# Fitting an antibody to an acidic face of a RelE/ParE toxin

How do you grip a surface where glutamates crowd around a few greasy side chains? Burying a carboxylate costs energy unless a partner replaces its water, while hydrophobic groups need a close fit. This mostly helical site on a type II toxin-antitoxin system RelE/ParE family toxin from Collinsella tanakaei poses both problems.

The target: MRAVFSDAAVEDLESIERYILSYRDEPFLERFEEGLAALVRSIAERPWSRPVYQFPPGAEPTMEYRSANTYNYKVFYRVDEPSDTVIVYRILHVRSDFTRVF

The starting antibody Fv: VH: EVQLVESGGGVVQPGRSLRLSCAASGFMFELKNMHWVRQAPGKGLEWVAVIKKSGDTTYYADSVKGRFTISRDNSKSTLYLQMNNLRAEDTAVYYCARLLYWRQNFGGSNTSTLAYWGQGTLVTVSS VL: QSVLTQPPSVSAAPGQKVTISCSGSSSNIGSYGVSWYQQLPGTAPKLLIYDNSYRPSGIPDRFSGSKSGTSATLGITGLQTGDEADYYCGTWDSSTYRHVFGGGTKLTVL

Predicted structure:
């Protein structure tokens, strides 16, 4: 499958980049970008190999999301079988309150 | 690691065409604006062109406008420079380059910082 | 004719200090962060300073940058023979919608 990023996921990435560069950690930014690219490729090759994320009862979004981690960030995605596409919806720090952003 | 590898340089006669390629790896190429920069032998750096991540927006230096076309194939992680009607003054090493930041900003704290460069490919235009 | 103006050359003895100036306008240096690039002979440019004064990891602290108004300055202390290179400033220019470079400065360590 091919992978695409939602507008929110692109904005998440820009925020992560700004945060890392606010501490001038360019070596980590490079590693993060490489790790993310490898993770997204892995997801596109085996879209159903990652678990469905279990939201707390009463806080479930209307759509089901699968998730995978790289470094301290969680990638939330869906598989759109009709378009043969993996859609990355959000990329959030693992300490974020996910119930507030879906 | 971020890698940028230019190819397609060579010796051509004036008035001819040449297409340069830049193969990218180690980052999400489809999310980055990409640049071409050139350097004539013994001269300084000259910015040539930029293409936005979507491929729908391009800017060119006046010296190449109307003759050069920047393009990209996001599915192949490859940047291109089509150079038509080549002139002697186009003789240079051509570099592809990527910004430090994911987007170019016109008035914010973000800057146009060319953090990653390829090794360059030489284009010689001579009769 | 570069949009940004640098001296064509500077020189000093090993162990000494030099500065390299970069003069622009309100549409470039006055509005945007300045980057500096080092180009050793036969190599691609390398990022040395970004956002006026910040060093990427791996760049020694004897390299420094600053900006005042429409001018930027690269400082190099403790000069070494390995510092012989061409140095370029660069930034965005909102009046022409382009990335612009200085003409470059050749540093010679005598």
């Amino acid at each position: 499958m091919r992978a695409v990023f939602s507008d929110a996921a692109v904005e998440d990435l820009e925020s992560i980049e700004r945060y890392i560069l606010s501490y001038r950690d360019e070596p980590f930014l490079e590693r993060f970008e490489e790790g993310l690219a490898a993770l997204v490729r892995s997801i596109a090759e085996r879209p159903w190999s990652r678990p469905v994320y279990q939201f707390p009862p009463g806080a479930e979004p209307t759509m089901e999301y699968r998730s995978a981690n790289t470094y301290n960030y969680k990638v939330f995605y869906r598989v759109d079988e009709p378009s043969d596409t993996v859609i990355v919806y959000r990329i959030l720090h693992v300490r974020s309150d996910f119930t507030r952003v879906f | 690691e971020v890698q940028l590898v230019e190819s397609g340089g060579g010796v051509v006669q004036p008035g001819r065409s040449l297409r340069l390629s830049c193969a990218a790896s180690g980052f999400m190429f489809e999310l980055k604006n990409m640049h071409w920069v050139r350097q004539a032998p013994g001269k300084g750096l000259e910015w040539v062109a930029v293409i936005k991540k979507s491929g729908d927006t391009t800017y060119y230096a006046d010296s190449v406008k109307g003759r050069f076309t920047i393009s990209r194939d996001n599915s192949k992680s490859t940047l291109y420079l089509q150079m038509n009607n080549l002139r002697a003054e186009d003789t240079a090493v051509y570099y592809c380059a990527r910004l430090l930041y994911w987007r170019q900003n016109f008035g914010g704290s973000n800057t146009s910082t060319l953090a990653y460069w390829g090794q360059g490919t030489l284009v010689t235009v001579s009769s | 004719q570069s949009v940004l103006t640098q001296p064509p050359s500077v020189s000093a003895a090993p162990g000494q200090k030099v500065t390299i100036s970069c003069s622009g306008s309100s549409s470039n240096i006055g509005s945007y962060g300045v980057s500096w690039y080092q180009q050793l002979p036969g190599t691609a440019p390398k990022l040395l300073i970004y956002d006026n004064s910040y060093r990427p990891s791996g760049i020694p602290d004897r390299f420094s940058g600053s900006k005042s108004g429409t001018s930027a300055t690269l400082g190099i202390t403790g000069l070494q023979t390995g510092d012989e290179a061409d140095y370029y400033c660069g930034t965005w220019d909102s009046s022409t919608y382009r990335h612009v470079f200085g003409g470059g400065t050749k540093l010679t360590v005598l």

Numbering runs sequentially along each chain, and antibody residues are marked heavy or light. Every structure and outcome here comes from comparing computed models, with nothing measured. Each variant is built on the best design so far, the incumbent.

1. Light P56→R is predicted to benefit binding. In CDR-L2, proline and arginine alike only graze target E26, while heavy W102 loses a hydrogen bond to target E33. These contacts don't explain the gain, though extra positive charge may suit the acidic surroundings. The variant becomes the incumbent.

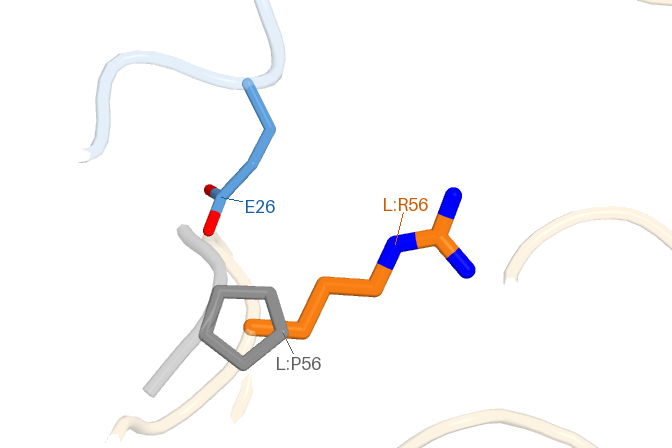
Light P56→R beside target E26, with the old side chain gray, the new one orange and the target's residues blue. Here and below, any dashes link polar atoms that lie close in one sampled model; only those that persist from model to model count as bonds in the text.

2. By the model's reckoning, heavy W102→F + heavy R103→D gives a weaker binder than the incumbent. In CDR-H3, the tryptophan lies against target L13, E14 and E17, and the arginine forms a salt bridge with target E14. The variant cannot be placed reliably. Aspartate among glutamates is a plausible liability, but its effect can't be separated from that of the smaller ring.

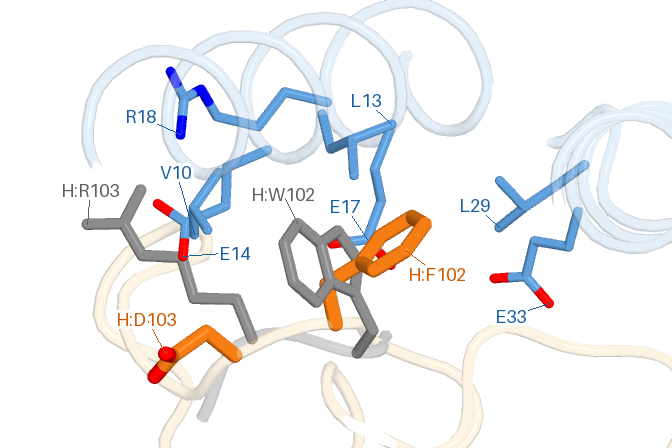
Heavy W102→F + heavy R103→D, with target residues including L13, E14, E17 and R18.

3. Once heavy L31→V + heavy Y116→Q is made, the modelled interaction is undermined. The CDR-H1 leucine rests on target F5, and the CDR-H3 tyrosine on target E30. Either smaller replacement could give up packing, though the variant's position is too uncertain to tell.

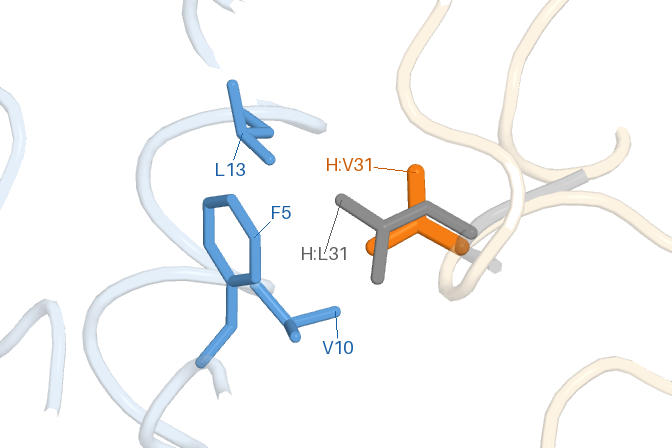
Heavy L31→V with target F5, V10 and L13.

4. The predicted affinity of light Y54→H comes out about even with the incumbent's. This CDR-L2 tyrosine leans on target R24, and histidine keeps that contact while adding a hydrogen bond to it. Perhaps the bond only repays the cost of displacing water. Tyrosine stays.

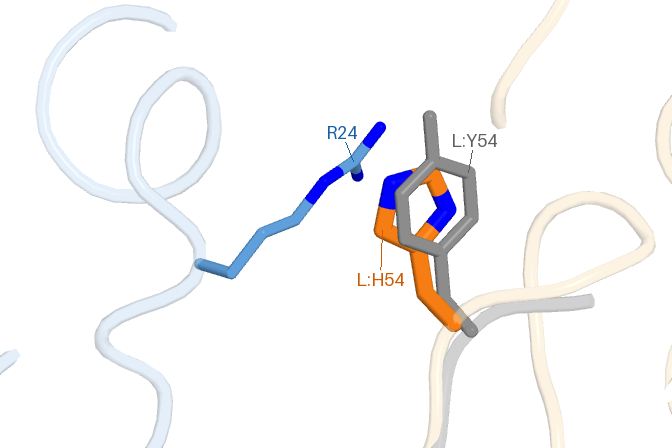
Light Y54→H with target R24.

5. With heavy Y101→R + heavy Y116→R in place, computed binding falls. These CDR-H3 tyrosines cover target L21 and E30 respectively, and the arginines find no dependable arrangement. Even on an acidic target, added positive charge apparently fails to make up for losing both rings.

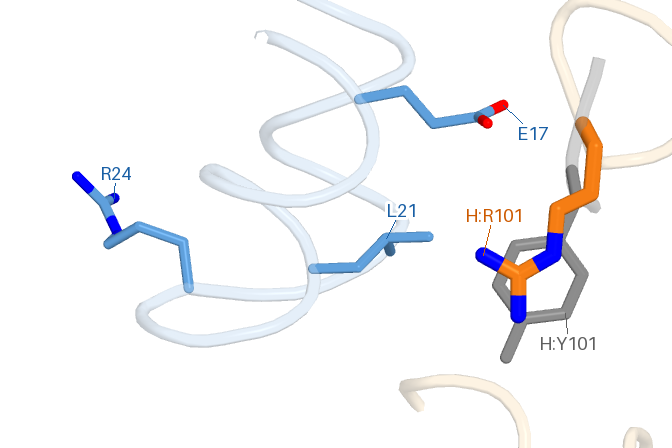
Heavy Y101→R with target E17, L21 and R24.

6. Heavy Y101→K is predicted to be highly detrimental to binding. This time the ring against target L21 is the only one removed, and again no trustworthy complex emerges. A flexible, charged lysine is probably a poor cover for that hydrophobic side chain.

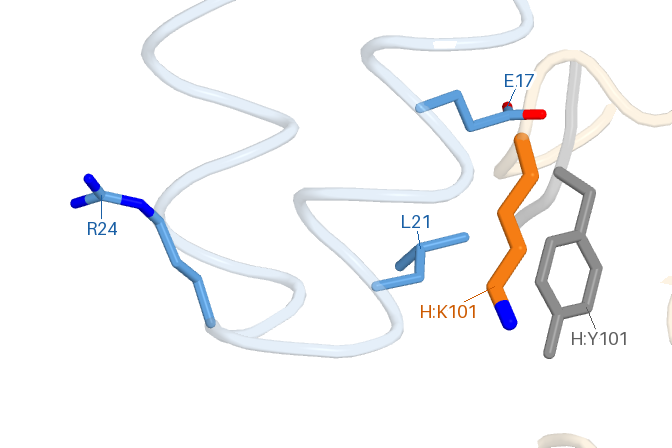
Heavy Y101→K with target E17, L21 and R24.

7. The model rates heavy W102→Y + heavy R103→N about as good a binder as the incumbent. Tyrosine keeps the backbone hydrogen bond and packing with target E17 but lets go of target L13 and E14. Asparagine makes no lasting contact, so the salt bridge disappears, while heavy Y101 gains packing against target E17. Neither original residue seems essential, which suggests that variant 2 suffers from its aspartate or its ring's missing hydroxyl. The incumbent stands.

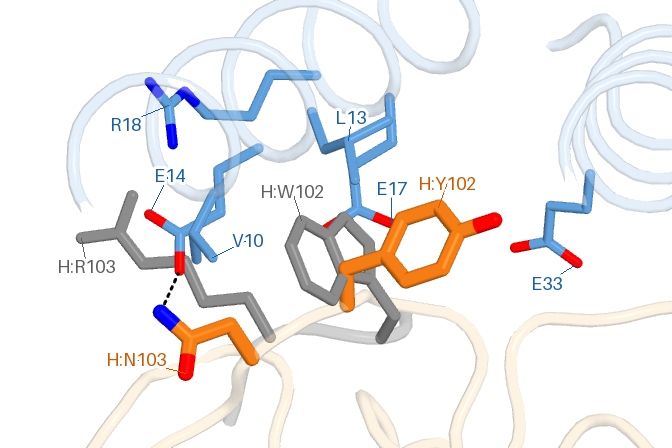
Heavy W102→Y + heavy R103→N, with target residues including L13, E14, E17 and R18.

8. Set against the incumbent, heavy R103→H comes out roughly even in predicted affinity. Histidine still lies against target E14, but trades the salt bridge for a hydrogen bond to target E17. A full positive charge looks optional here. The mutation is not carried forward.

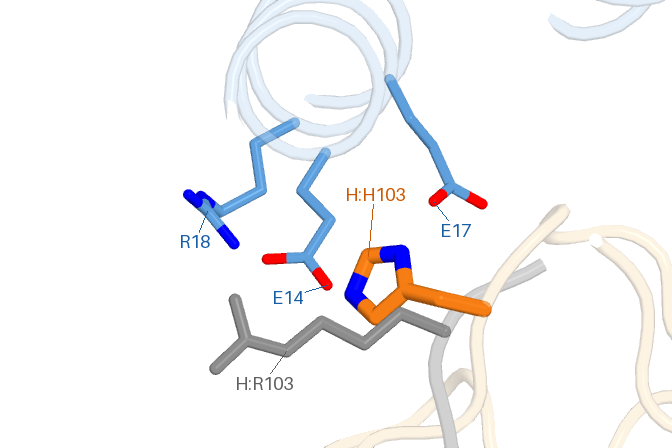
Heavy R103→H with target E14, E17 and R18.

9. With heavy K32→N in place, predicted binding falls. This CDR-H1 lysine forms salt bridges with target E17 and E33, whereas the shorter, neutral asparagine holds on to nothing. Heavy Y101 picks up packing with target E17, and heavy W102 with target F32 and E33, but this apparently cannot replace the charge pairing.

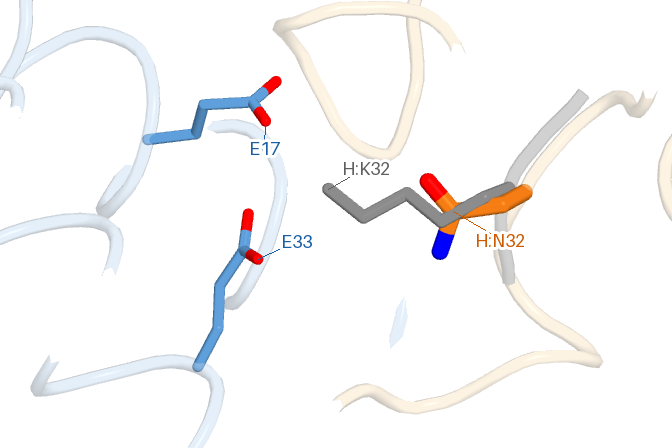
Heavy K32→N with target E17 and E33.

10. Applied to this binder, heavy L31→W is predicted to hurt binding. Leucine fits against target F5, while the tryptophan variant has no clear placement. Together with the valine in variant 3, this hints that shape matters here as well as hydrophobicity.

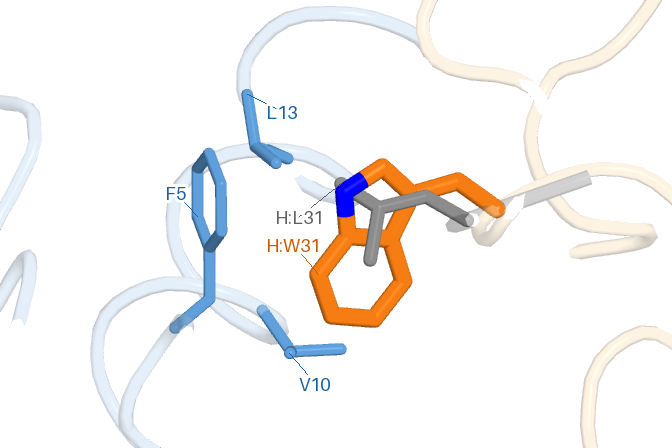
Heavy L31→W with target F5, V10 and L13.

11. By the model's reckoning, heavy L31→N + light Y50→S makes a far weaker binder. The first mutation puts a polar amide where leucine meets target F5. The second removes a framework tyrosine that both touches and hydrogen-bonds to target E26. The new geometry is uncertain, and either loss or both could be responsible.

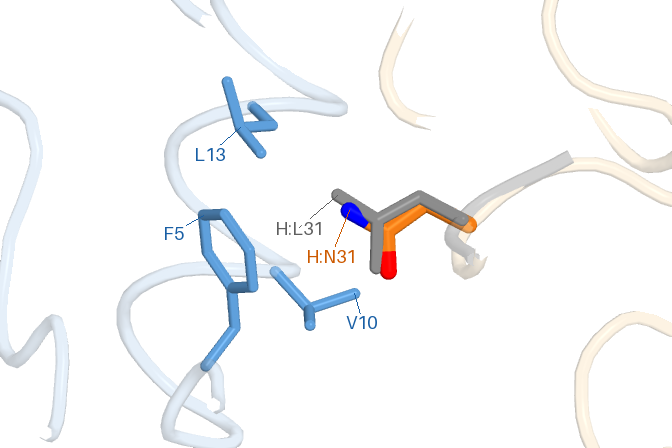
Heavy L31→N, with the variant laid onto the earlier design's pose, beside target F5, V10 and L13.

12. Once heavy F27→L is made, the computed interaction weakens. This CDR-H1 phenylalanine only brushes target E33 and A37, and the variant does not dock convincingly, so direct contacts explain little. The ring may instead support the shape of its loop.

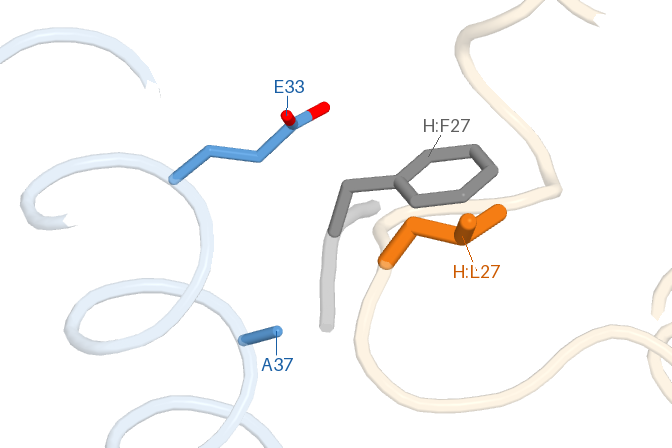
Heavy F27→L with target E33 and A37.

13. The expected affinity of light S57→D comes out far behind the incumbent's. The CDR-L2 serine nestles against target P27 and makes a backbone hydrogen bond with target E26. The model cannot settle the variant's position, but repulsion from target D25 and E26 is a likely cause.

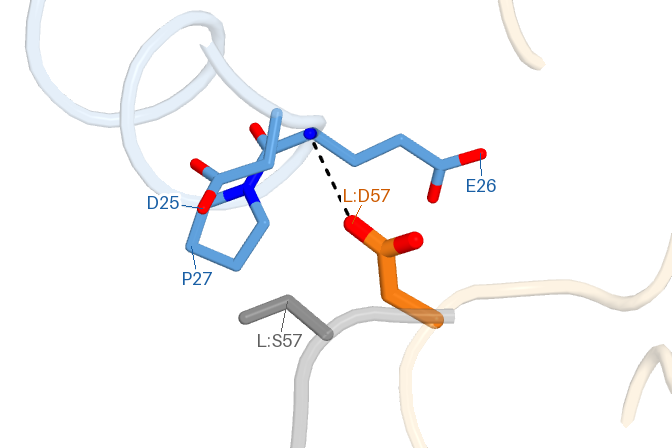
Light S57→D with target D25, E26 and P27.

14. With heavy M28→L + heavy N110→K in place, predicted binding rises. In CDR-H1, leucine meets the same hydrophobic patch as methionine: target F5, L36, A37 and V40. Heavy position 110, in CDR-H3, makes no persistent contact before or after. The less flexible leucine or the lysine's long-range attraction might help, but the contacts don't decide between them. Both mutations enter the incumbent.

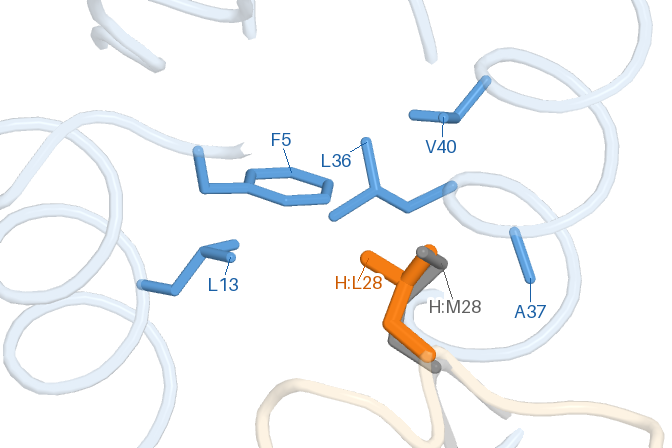
Heavy M28→L with target F5, L13, L36, A37 and V40.

15. Heavy K53→R + heavy A115→I is predicted to be highly beneficial for binding. In CDR-H2, arginine settles against target V10, which lysine only skims. In CDR-H3, isoleucine just reaches target E26, where alanine has no stable contact. Elsewhere, heavy L100 gains packing with target L21, and light S57 adds a hydrogen bond to target E26. The interface may be seating more snugly overall, though neither mutation can be credited alone. Both are kept.

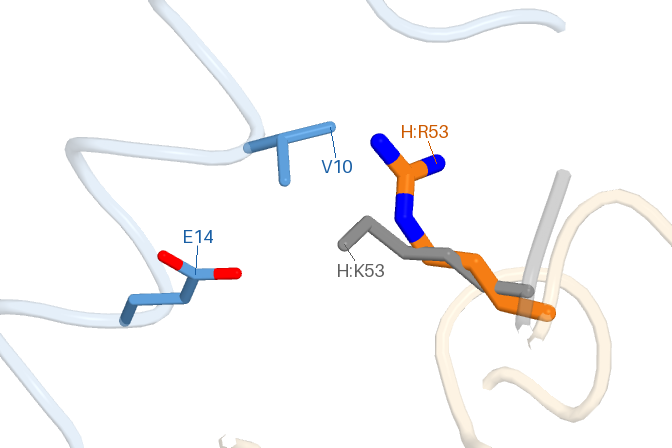
Heavy K53→R with target V10 and E14.

The best design overall is variant 15: VH: EVQLVESGGGVVQPGRSLRLSCAASGFLFELKNMHWVRQAPGKGLEWVAVIKRSGDTTYYADSVKGRFTISRDNSKSTLYLQMNNLRAEDTAVYYCARLLYWRQNFGGSKTSTLIYWGQGTLVTVSS VL: QSVLTQPPSVSAAPGQKVTISCSGSSSNIGSYGVSWYQQLPGTAPKLLIYDNSYRRSGIPDRFSGSKSGTSATLGITGLQTGDEADYYCGTWDSSTYRHVFGGGTKLTVL

It carries light P56→R + heavy M28→L + heavy N110→K + heavy K53→R + heavy A115→I. It is predicted to bind far better than the starting design, with moderate confidence in the modelled interface.

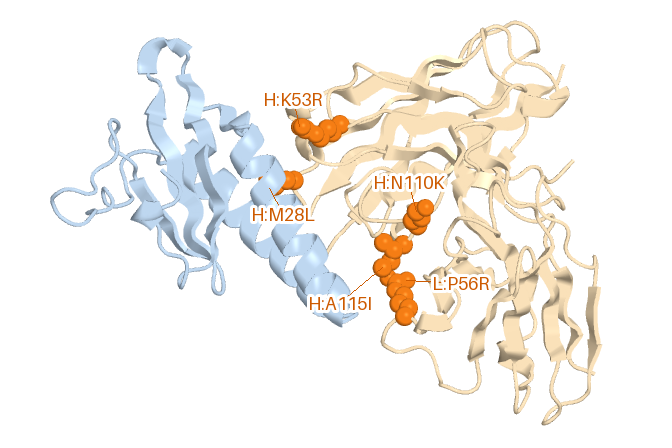
The whole final complex, with the target pale blue, the binder pale orange and side chains that differ from the start as orange spheres.

So what does this target want? The predictions favor well-fitted cover for its hydrophobic spots: leucines at heavy 28 and 31 around target F5, and tyrosine at heavy 101, helped by heavy L100, over target L21. They also favor charges with specific partners, most clearly heavy K32 with target E17 and E33. Heavy R98 with target E33 and light D51 with target R24 fit that pattern, although neither is varied.

Around target E26 and P27, the favored design keeps light Y50 and a small, neutral serine at light 57. It also keeps rings at heavy 27 and 116, and takes heavy R53 and I115 as a pair. There is more freedom at light 54 and heavy 103, which each accept histidine, and heavy 102 accepts tyrosine alongside asparagine at heavy 103.

The predictions argue against placing aspartate near the target's carboxylates, especially at light 57, as well as resizing heavy L31 or neutralizing heavy K32. However acidic the surface looks, they also discourage trading the ring at heavy 101 for a positive charge.